The target was a type IV toxin-antitoxin system AbiEi family antitoxin domain-containing protein from Oscillospiraceae, possibly a single domain of it.

Target sequence: MNVERGLYVQSNAWEDDFYLLQQKYGRGIYSHDTALYLLGYSDRTPARYTMTFPKGYNAPSLKQEDLIVKRVILENYNFGIIKIQSPSGNPICVYDLERTLCDILRGSGSDIQIVGAAMKRYAASKDKDIHKLMQYAEQLRVKPKVLRYMEILL

Starting nanobody, numbered sequentially along the chain: QVQLVESGGGLVQAGGSLRLSCAASGFTLGFDPAYWYRQAPGKEREWVAAIIGAGGNTRYADSVKGRFTISRDNAKNTVYLQMNSLKPEDTAVYYCNVQSRYGSSDQYNYWGQGTQVTVSA

Co-folded model of the target and the binder:
Amino acid sequence: MNVERGLYVQSNAWEDDFYLLQQKYGRGIYSHDTALYLLGYSDRTPARYTMTFPKGYNAPSLKQEDLIVKRVILENYNFGIIKIQSPSGNPICVYDLERTLCDILRGSGSDIQIVGAAMKRYAASKDKDIHKLMQYAEQLRVKPKVLRYMEILL
Amino acid sequence: QVQLVESGGGLVQAGGSLRLSCAASGFTLGFDPAYWYRQAPGKEREWVAAIIGAGGNTRYADSVKGRFTISRDNAKNTVYLQMNSLKPEDTAVYYCNVQSRYGSSDQYNYWGQGTQVTVSA
């Protein structure tokens, strides 16, 4: 059992959907509402997992998965990736909190109640990194949306 | 300094109960995902339980389901593991783990030093 930063693959890995799905699709990073859940910023267990892939990634079996698939250019794929534990204790890759807060605002965005709750919790947190959040927001072109939340909540 | 300190271990007869505590200092637990692991002599460390988010989303290893309950009390900055109906196979050092961003952008896992639980037949 090999560990990065104190994370261990468990004997239950064969039944851990988060772990197995990412082993099958190694370029997929858990994102959006799924990342919020995994990071403890949403109490809703996602009905469908969201993964983000680099633009141009093509796996024919991916269309058969019950997944929400996002694709981004490589420049936007490569930042904010962290390794954490799944709810069953196995190592998985997910986007960090600041990246995730930006992801859930892109396009039509995630459910407004989910976004609002996550932003409120983030603003109240002593662990927030506003500089990092704004840097990611600019890169992902959601800076005005992020500023609106931060202006009201801070 | 970030520190996690487990307590509440000890010797107990089979069928008994113990409550483990994991007190965090140097940072606020908030709703950071928290985990209990255990390691018996000669075995690999194994995951036991997790608590994720504010709503008490909890998960348990099959071997402890129905007997153990993980919880947290943010006012006391503490995660708990209530262990009921203990069996000799539960004998191990129990470790608290918290997935927290505090103190380092590249450090997401903090471990306590462990507390011994010994269950006699």
């Amino acid at each position: 059992m090999n560990v990065e930063r104190g994370l261990y693959v468990q004997s239950n890995a064969w039944e851990d959907d988060f772990y197995l799905l990412q082993q099958k699709y190694g370029r997929g990073i858990y994102s959006h509402d799924t990342a919020l859940y995994l990071l403890g910023y949403s109490d809703r267990t996602p009905a469908r997992y969201t993964m983000t892939f680099p633009k141009g990634y093509n796996a024919p079996s991916l269309k058969q998965e019950d997944l929400i698939v996002k694709r981004v250019i490589l420049e936007n794929y490569n930042f904010g990736i962290i390794k954490i534990q799944s709810p069953s204790g196995n190592p998985i890759c997910v986007y960090d909190l600041e990246r995730t807060l930006c992801d859930i605002l892109r396009g039509s965005g995630s459910d407004i109640q989910i976004v609002g709750a996550a932003m409120k919790r983030y603003a109240a947190s002593k662990d927030k990194d506003i500089h990092k959040l704004m840097q990611y927001a600019e890169q992902l072109r959601v800076k005005p949306k992020v500023l609106r939340y931060m202006e009201i909540l801070l | 300094q970030v520190q996690l300190v487990e307590s509440g271990g000890g010797l107990v007869q089979a069928g008994g109960s113990l409550r483990l505590s994991c007190a965090a200092s140097g940072f606020t637990l908030g709703f950071d995902p928290a985990y209990w692991y255990r390691q018996a002599p000669g075995k690999e460390r194994e995951w036991v339980a997790a608590i994720i988010g504010a709503g008490g989303n909890t998960r348990y290893a099959d071997s402890v389901k129905g007997r153990f309950t993980i919880s947290r009390d943010n006012a006391k900055n503490t995660v708990y593991l209530q262990m009921n109906s203990l069996k000799p196979e539960d004998t191990a050092v129990y470790y608290c783990n918290v997935q927290s961003r505090y103190g380092s952008s590249d450090q997401y896992n903090y471990w306590g030093q462990g507390t011994q639980v010994t269950v006699s037949a």

All structures and binding effects described here were computed rather than measured, and they may be mistaken.

## Trial 1: G53S

The change G53S, in CDR2, ranked lower than the starting design. The glycine had only grazed target residues G40 and D43, and with serine in its place the nanobody could not be positioned reliably. Glycine takes little room and permits backbone angles that other residues resist, and either property may have mattered here. The starting sequence remained the working design.

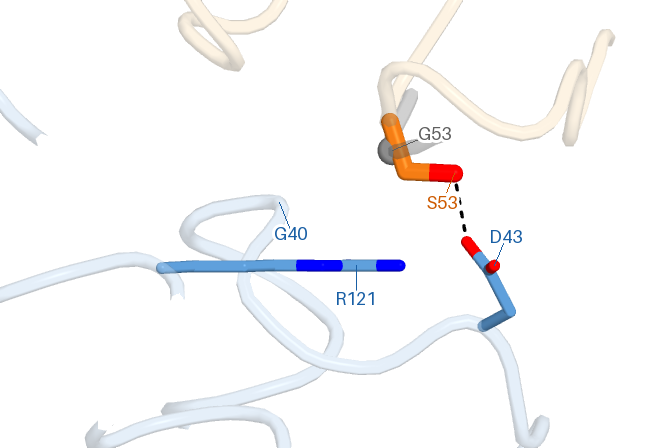
G53S is shown with target residues G40, D43 and R121, with the old side chain in gray, the new one in orange and the target's residues in blue. Each close-up shows one of several predicted models, with close polar atoms joined by dashes; the text follows the consensus of the predictions, so the two can differ.

## Trial 2: I52M

Predicted binding was stronger with I52M, also in CDR2. The isoleucine had rested against target P87 alone, whereas methionine kept that contact and reached Y37 and L38 in a target helix. Its longer, flexible side chain probably allowed it to span these hydrophobic surfaces. Binder Y35 and W47 also came to lie against P87, although binder R59 lost its hydrogen bond to target S88. The variant became the working design.

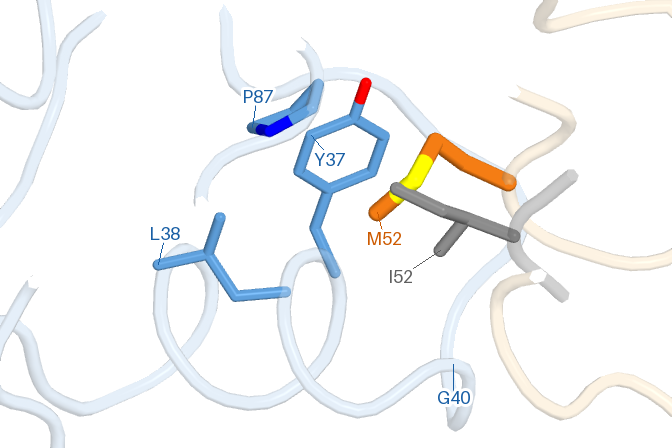
I52M is shown with target residues Y37, L38, G40 and P87.

## Trial 3: Y35A and R101F

Combining Y35A in CDR1 with R101F in CDR3 produced a large predicted loss. The tyrosine had hydrogen-bonded to the backbone of target Q85 and S86 while lying against Q85 and P87. The arginine had contacted target L97 and D127, formed a salt bridge with E98 and hydrogen-bonded to the D127 backbone, though it also sat near the like charge of K132. Neither new side chain could supply those polar interactions, and no dependable binding mode emerged. The loss could not be assigned to either change alone, and both were discarded.

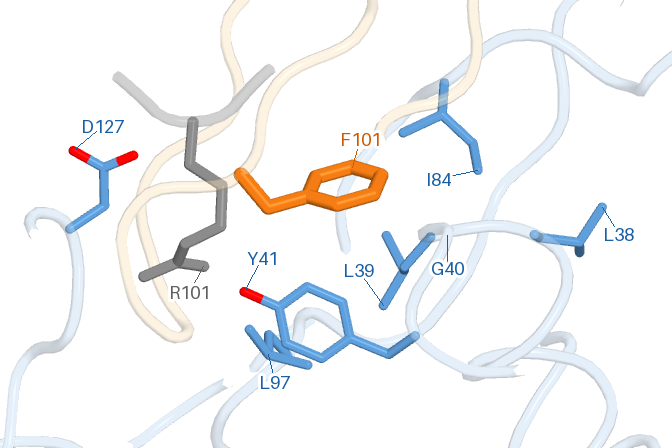
R101F is shown with target residues L38, L39, G40, Y41, I84, L97 and D127, with the variant laid onto the earlier design's pose.

## Trial 4: Y35G and A50G

The pair Y35G and A50G ranked far lower than the working design, and the placement of the nanobody became uncertain. Glycine at position 35 removed the whole side chain that had engaged target Q85 to P87. A50, in CDR2, had only brushed P87. Losing the tyrosine seemed the likelier cause, but the trial did not separate the changes, and neither was kept.

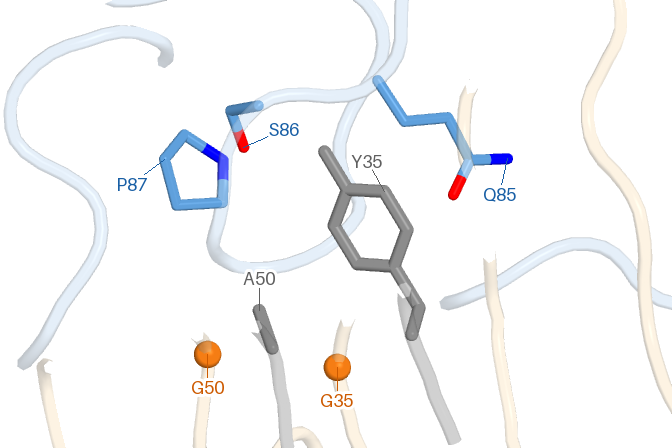
Y35G and A50G are shown with target residues Q85, S86 and P87.

## Trial 5: Y35I

On its own, Y35I was predicted to impair binding severely. No reliable complex was obtained, so replacing this tyrosine was enough to unsettle the model. Isoleucine is hydrophobic, but it has neither a flat ring to set against target Q85 and P87 nor a hydroxyl to offer the target backbone. Hydrophobic bulk alone was apparently insufficient, and Y35 was retained.

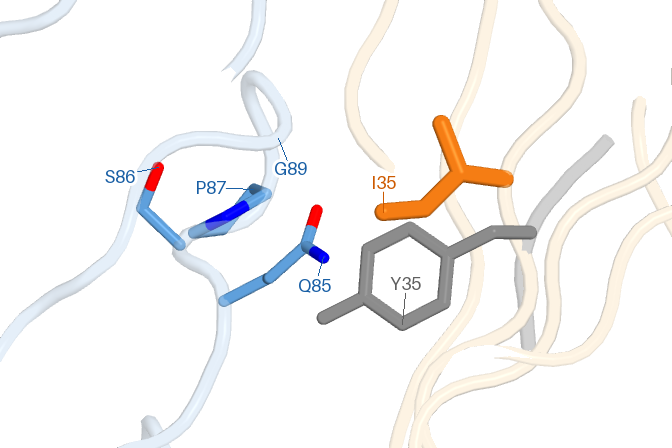
Y35I is shown with target residues Q85, S86, P87 and G89.

## Trial 6: P33S

The modelled interaction became much weaker with P33S in CDR1. Proline had sat against target L39 and G40, whereas serine made only glancing contact with L38 and G40. The effect spread: binder Y35 and W47 lost their packing against target P87, and M52 drew away from target Y37. The proline ring therefore seemed both to supply a nonpolar surface and to hold nearby residues in position. The change was dropped.

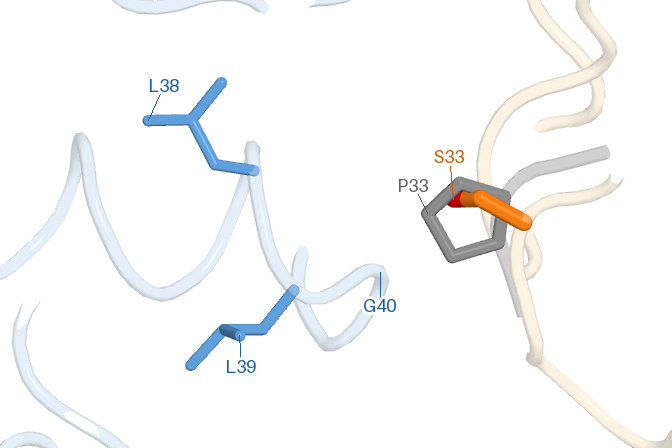
P33S is shown with target residues L38, L39 and G40.

## Trial 7: P33G

P33G gave a large predicted loss. Glycine offered no side chain to replace the ring against target L39 and G40, and the nanobody no longer had a well-defined position. Exchanging the most constrained residue for the most flexible may also have loosened CDR1. The working design kept its proline.

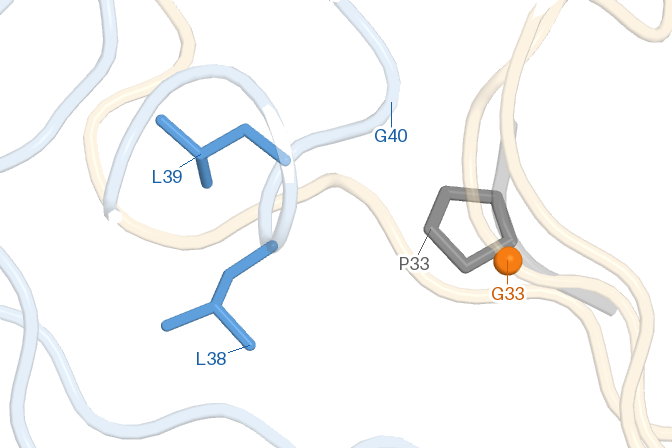
P33G is shown with target residues L38, L39 and G40, with the variant laid onto the earlier design's pose.

## Trial 8: P33H

With P33H the design ranked far lower, and it was set aside. The complex could not be modelled with confidence, so the contacts of the histidine were unknown. Small, flexible and bulky replacements had now all fared poorly. Together they suggested that the surface at target L39 and G40 suited the compact shape and fixed backbone of proline.

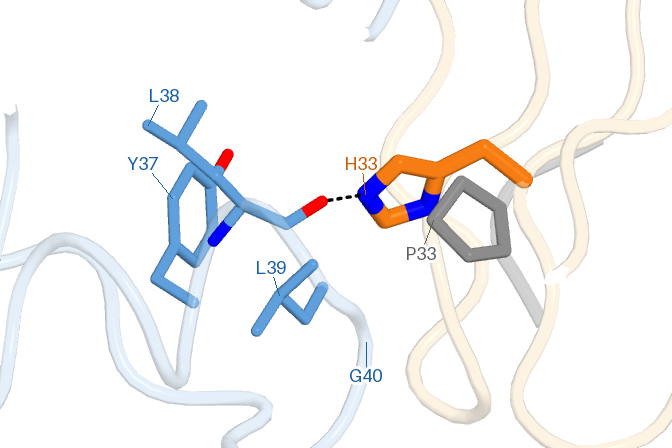
P33H is shown with target residues Y37, L38, L39 and G40.

## Trial 9: Y35V

Predicted binding was much weaker after Y35V, which left no trustworthy arrangement of the two proteins. Like isoleucine, valine branches close to the backbone and cannot hydrogen-bond through its side chain. The result supported the inference that target Q85 to P87 needed the reach, ring or hydroxyl of tyrosine, without showing which mattered most. The working design was unchanged.

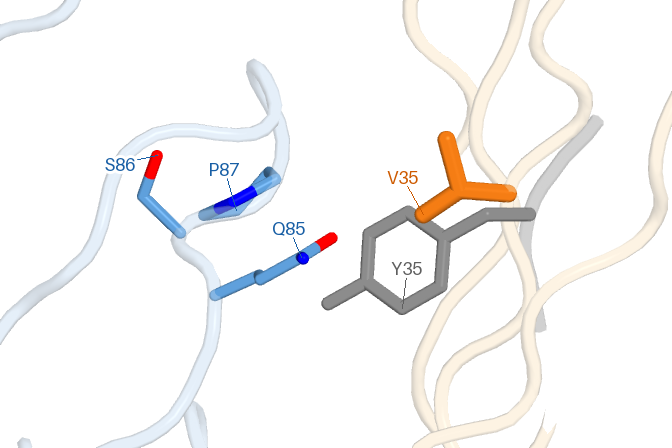
Y35V is shown with target residues Q85, S86 and P87.

## Trial 10: G53P and R101L

Together, G53P and R101L were predicted to impair binding greatly. G53 had only skimmed target D43, but proline would sharply restrict the CDR2 backbone there. Leucine at position 101 might have preserved nonpolar contact with target L97, yet it could not pair with E98 or hydrogen-bond to D127. Either change could have accounted for the lack of a settled binding mode, and neither was carried forward.

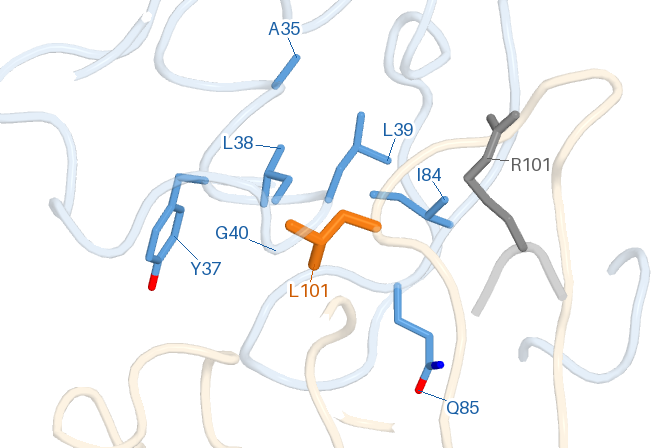
R101L is shown with target residues A35, Y37, L38, L39, G40, I84 and Q85, with the variant laid onto the earlier design's pose.

## Trial 11: Q99E

Q99E, in CDR3, made the modelled interaction far weaker. The glutamine had lain against target I84 and hydrogen-bonded to the backbone of Q85, while the glutamate variant could not be placed with any certainty. Glutamate has nearly the same shape but lacks the amide hydrogen-bond donor and carries a negative charge. A lost donor, or the cost of burying charge beside I84, could explain the result. Q99 was retained.

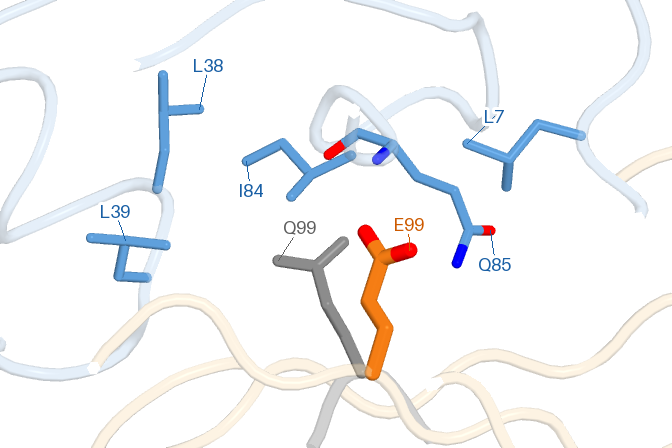
Q99E is shown with target residues L7, L38, L39, I84 and Q85, with the variant laid onto the earlier design's pose.

## Trial 12: Y108W

A large predicted loss followed Y108W in CDR3. The tyrosine had leaned on I82 in a target strand. Tryptophan preserved aromatic character, but its wider ring system may have been difficult to accommodate. With no reliable structure for the variant, crowding remained a conjecture, and the change was not adopted.

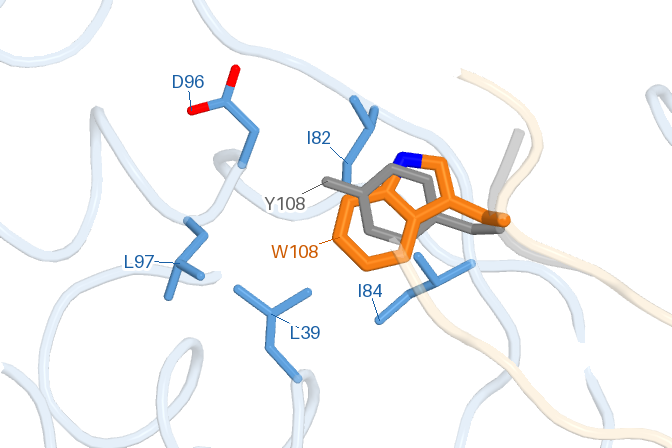
Y108W is shown with target residues L39, I82, I84, D96 and L97, with the variant laid onto the earlier design's pose.

## Trial 13: Q107Y

The neighbouring change Q107Y ranked far lower and was also left out. Glutamine had made only marginal contact with target R5, yet the tyrosine variant had no well-supported position on the target. That faint contact did not explain so large an effect, although a rigid ring might have altered the shape of CDR3.

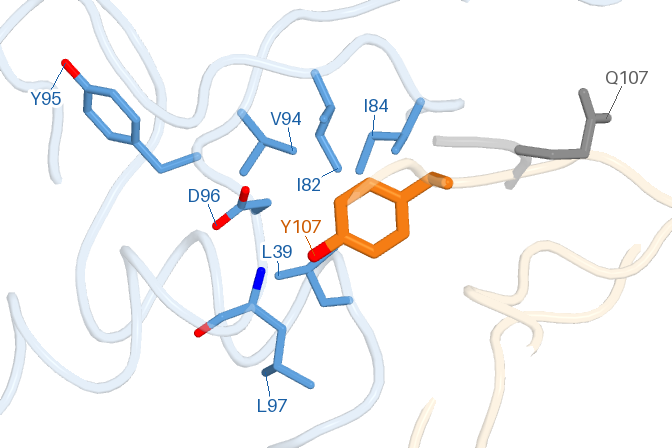
Q107Y is shown with target residues L39, I82, I84, V94, Y95, D96 and L97, with the variant laid onto the earlier design's pose.

## Trial 14: F31T

F31T, in CDR1, was predicted to improve binding. Phenylalanine had rested against target R121, whereas threonine hydrogen-bonded to the backbone of target G40. A small hydroxyl-bearing side chain apparently suited this polar spot better than a large ring. Elsewhere, binder R59 gained a salt bridge with target D17, binder V2 met target M1, and binder Q107 settled against target I84, so the benefit may not have been purely local. The variant, carrying I52M and F31T, became the working design.

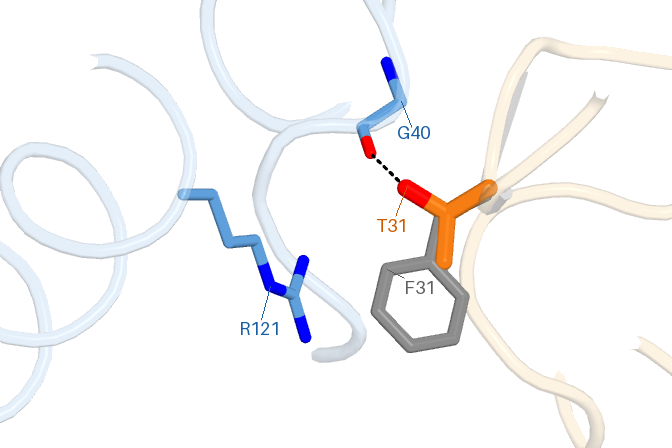
F31T is shown with target residues G40 and R121.

## Trial 15: M52L

Predicted binding was weaker with M52L. Leucine touched the same target residues as methionine, Y37, L38 and P87, so the local contacts did not explain the difference. Binder W47 lost a hydrogen bond to the P87 backbone, and binder N57 lost one to target Y37. These losses came alongside gains: binder T31 and D32 formed a hydrogen bond and a salt bridge, respectively, with target R121, and binder Y37 moved against target Q85. Since methionine had outranked both isoleucine and leucine, its unbranched chain may have fitted with less disturbance to its neighbours. M52 stayed.

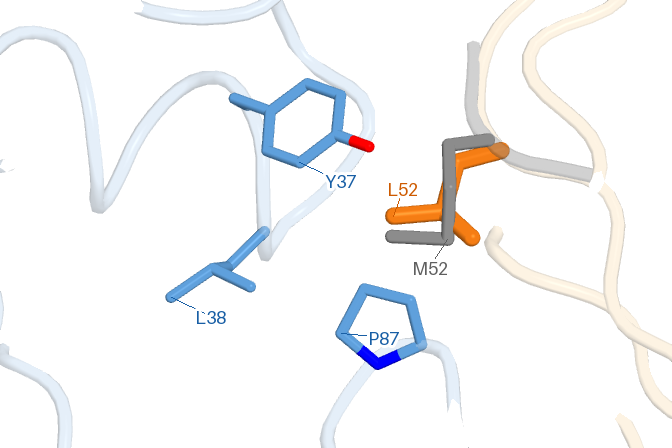
M52L is shown with target residues Y37, L38 and P87.

## Trial 16: R101Y

With R101Y, the modelled interaction became much weaker. The nanobody shifted on the target, and the tyrosine lay against target C93, giving up the arginine's contacts with L97, E98 and D127. Binder R45 lost a salt bridge with target E4, and binder V2 and Q107 parted from target M1 and I84. This trial isolated position 101 and agreed with the earlier pairs containing phenylalanine or leucine there. A long, positively charged side chain probably helped fix CDR3 beside the acidic residues, and R101 was kept.

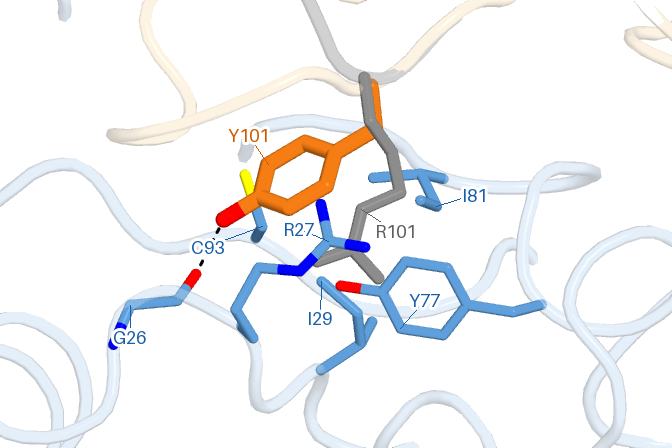
R101Y is shown with target residues G26, R27, I29, Y77, I81 and C93, with the old binder laid onto the new pose.

## Trial 17: D106N and Y108I

The CDR3 changes D106N and Y108I together gave a predicted gain. In the working design, D106 had no consistent target partner, whereas asparagine lay against target I82. Y108, which by then rested on target V3, gave way to an isoleucine that scarcely reached it. Binder T31 gained a hydrogen bond to target R121, while binder V2, R101 and Q107 lost their packing against target M1, D127 and I84, respectively. A neutral amide may have approached the hydrophobic I82 more easily than a carboxylate, and a smaller residue at 108 may have given the loop room. Neither change was tested alone, and both entered the working design.

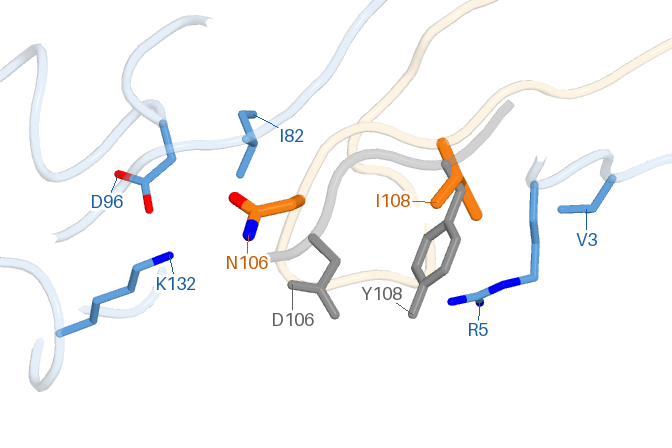
Y108I and D106N are shown with target residues V3, R5, I82, D96 and K132.

## Trial 18: G103N

G103N, in CDR3, left predicted binding about the same. The glycine had been in slight contact with target D127, and the asparagine hydrogen-bonded to that residue through its own backbone. Binder V2 and Y110 also gained contact with target M1, and binder W111 with target N2. These additions brought no clear benefit, perhaps because contacts at a chain terminus tend to be mobile. The change was not carried forward.

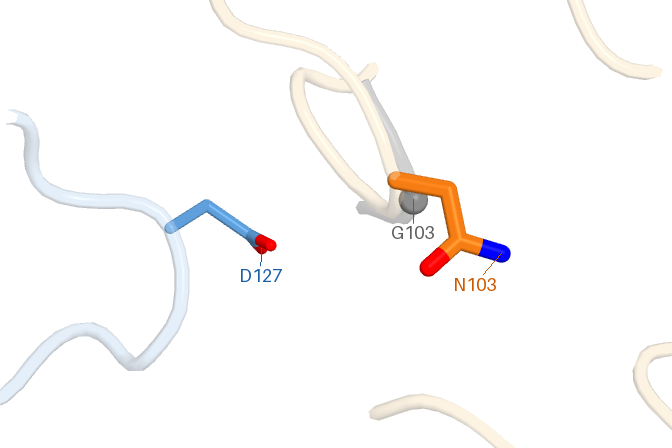
G103N is shown with target residue D127.

## The final design and the target's preferences

The best design came from trial 17 and carried F31T, I52M, D106N and Y108I. It ranked far higher than the starting nanobody, and its interface was predicted with confidence.

Final sequence: QVQLVESGGGLVQAGGSLRLSCAASGFTLGTDPAYWYRQAPGKEREWVAAIMGAGGNTRYADSVKGRFTISRDNAKNTVYLQMNSLKPEDTAVYYCNVQSRYGSSNQINYWGQGTQVTVSA

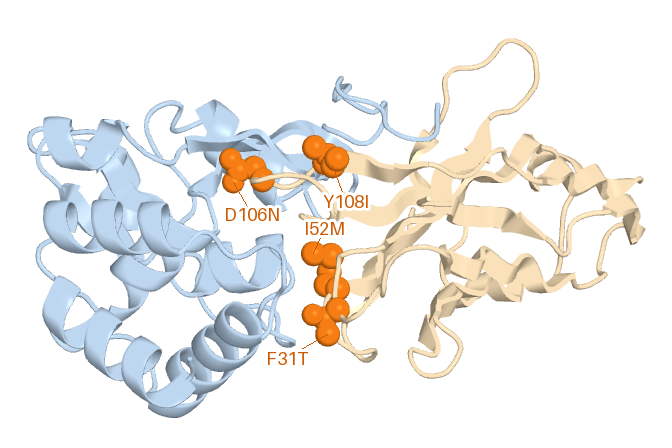
The whole final complex is shown with the target in pale blue, the binder in pale orange and the side chains that differ from the start as orange spheres.

The predictions favored a binder built around target residues I84 to P87. Binder Y35 provided a ring and hydrogen bonds to the target backbone, and Q99 provided a neutral amide. Binder Y37, N97 and N109 also hydrogen-bonded to Q85, while W47 contacted target Q10, S88 and G89, although these binder positions were never varied. Beside this core, target Y37 to G40 favored a rigid proline at binder position 33, a flexible methionine at 52 reaching across to P87, and a small polar threonine at 31. Toward the edges, the models paired binder R101 with target E98, R59 with D17 and D32 with R121; of these, only R101 was tested. Asparagine at 106 and isoleucine at 108 were favored as a pair.

The predictions argued against aliphatic replacements for Y35, substitution of P33 or G53, branched side chains at 52, a negative charge at 99, uncharged residues at 101, and larger aromatic side chains at 107 or 108. Overall, they favored preserving the central hydrogen bonds and loop-shaping residues while refining the fit around them.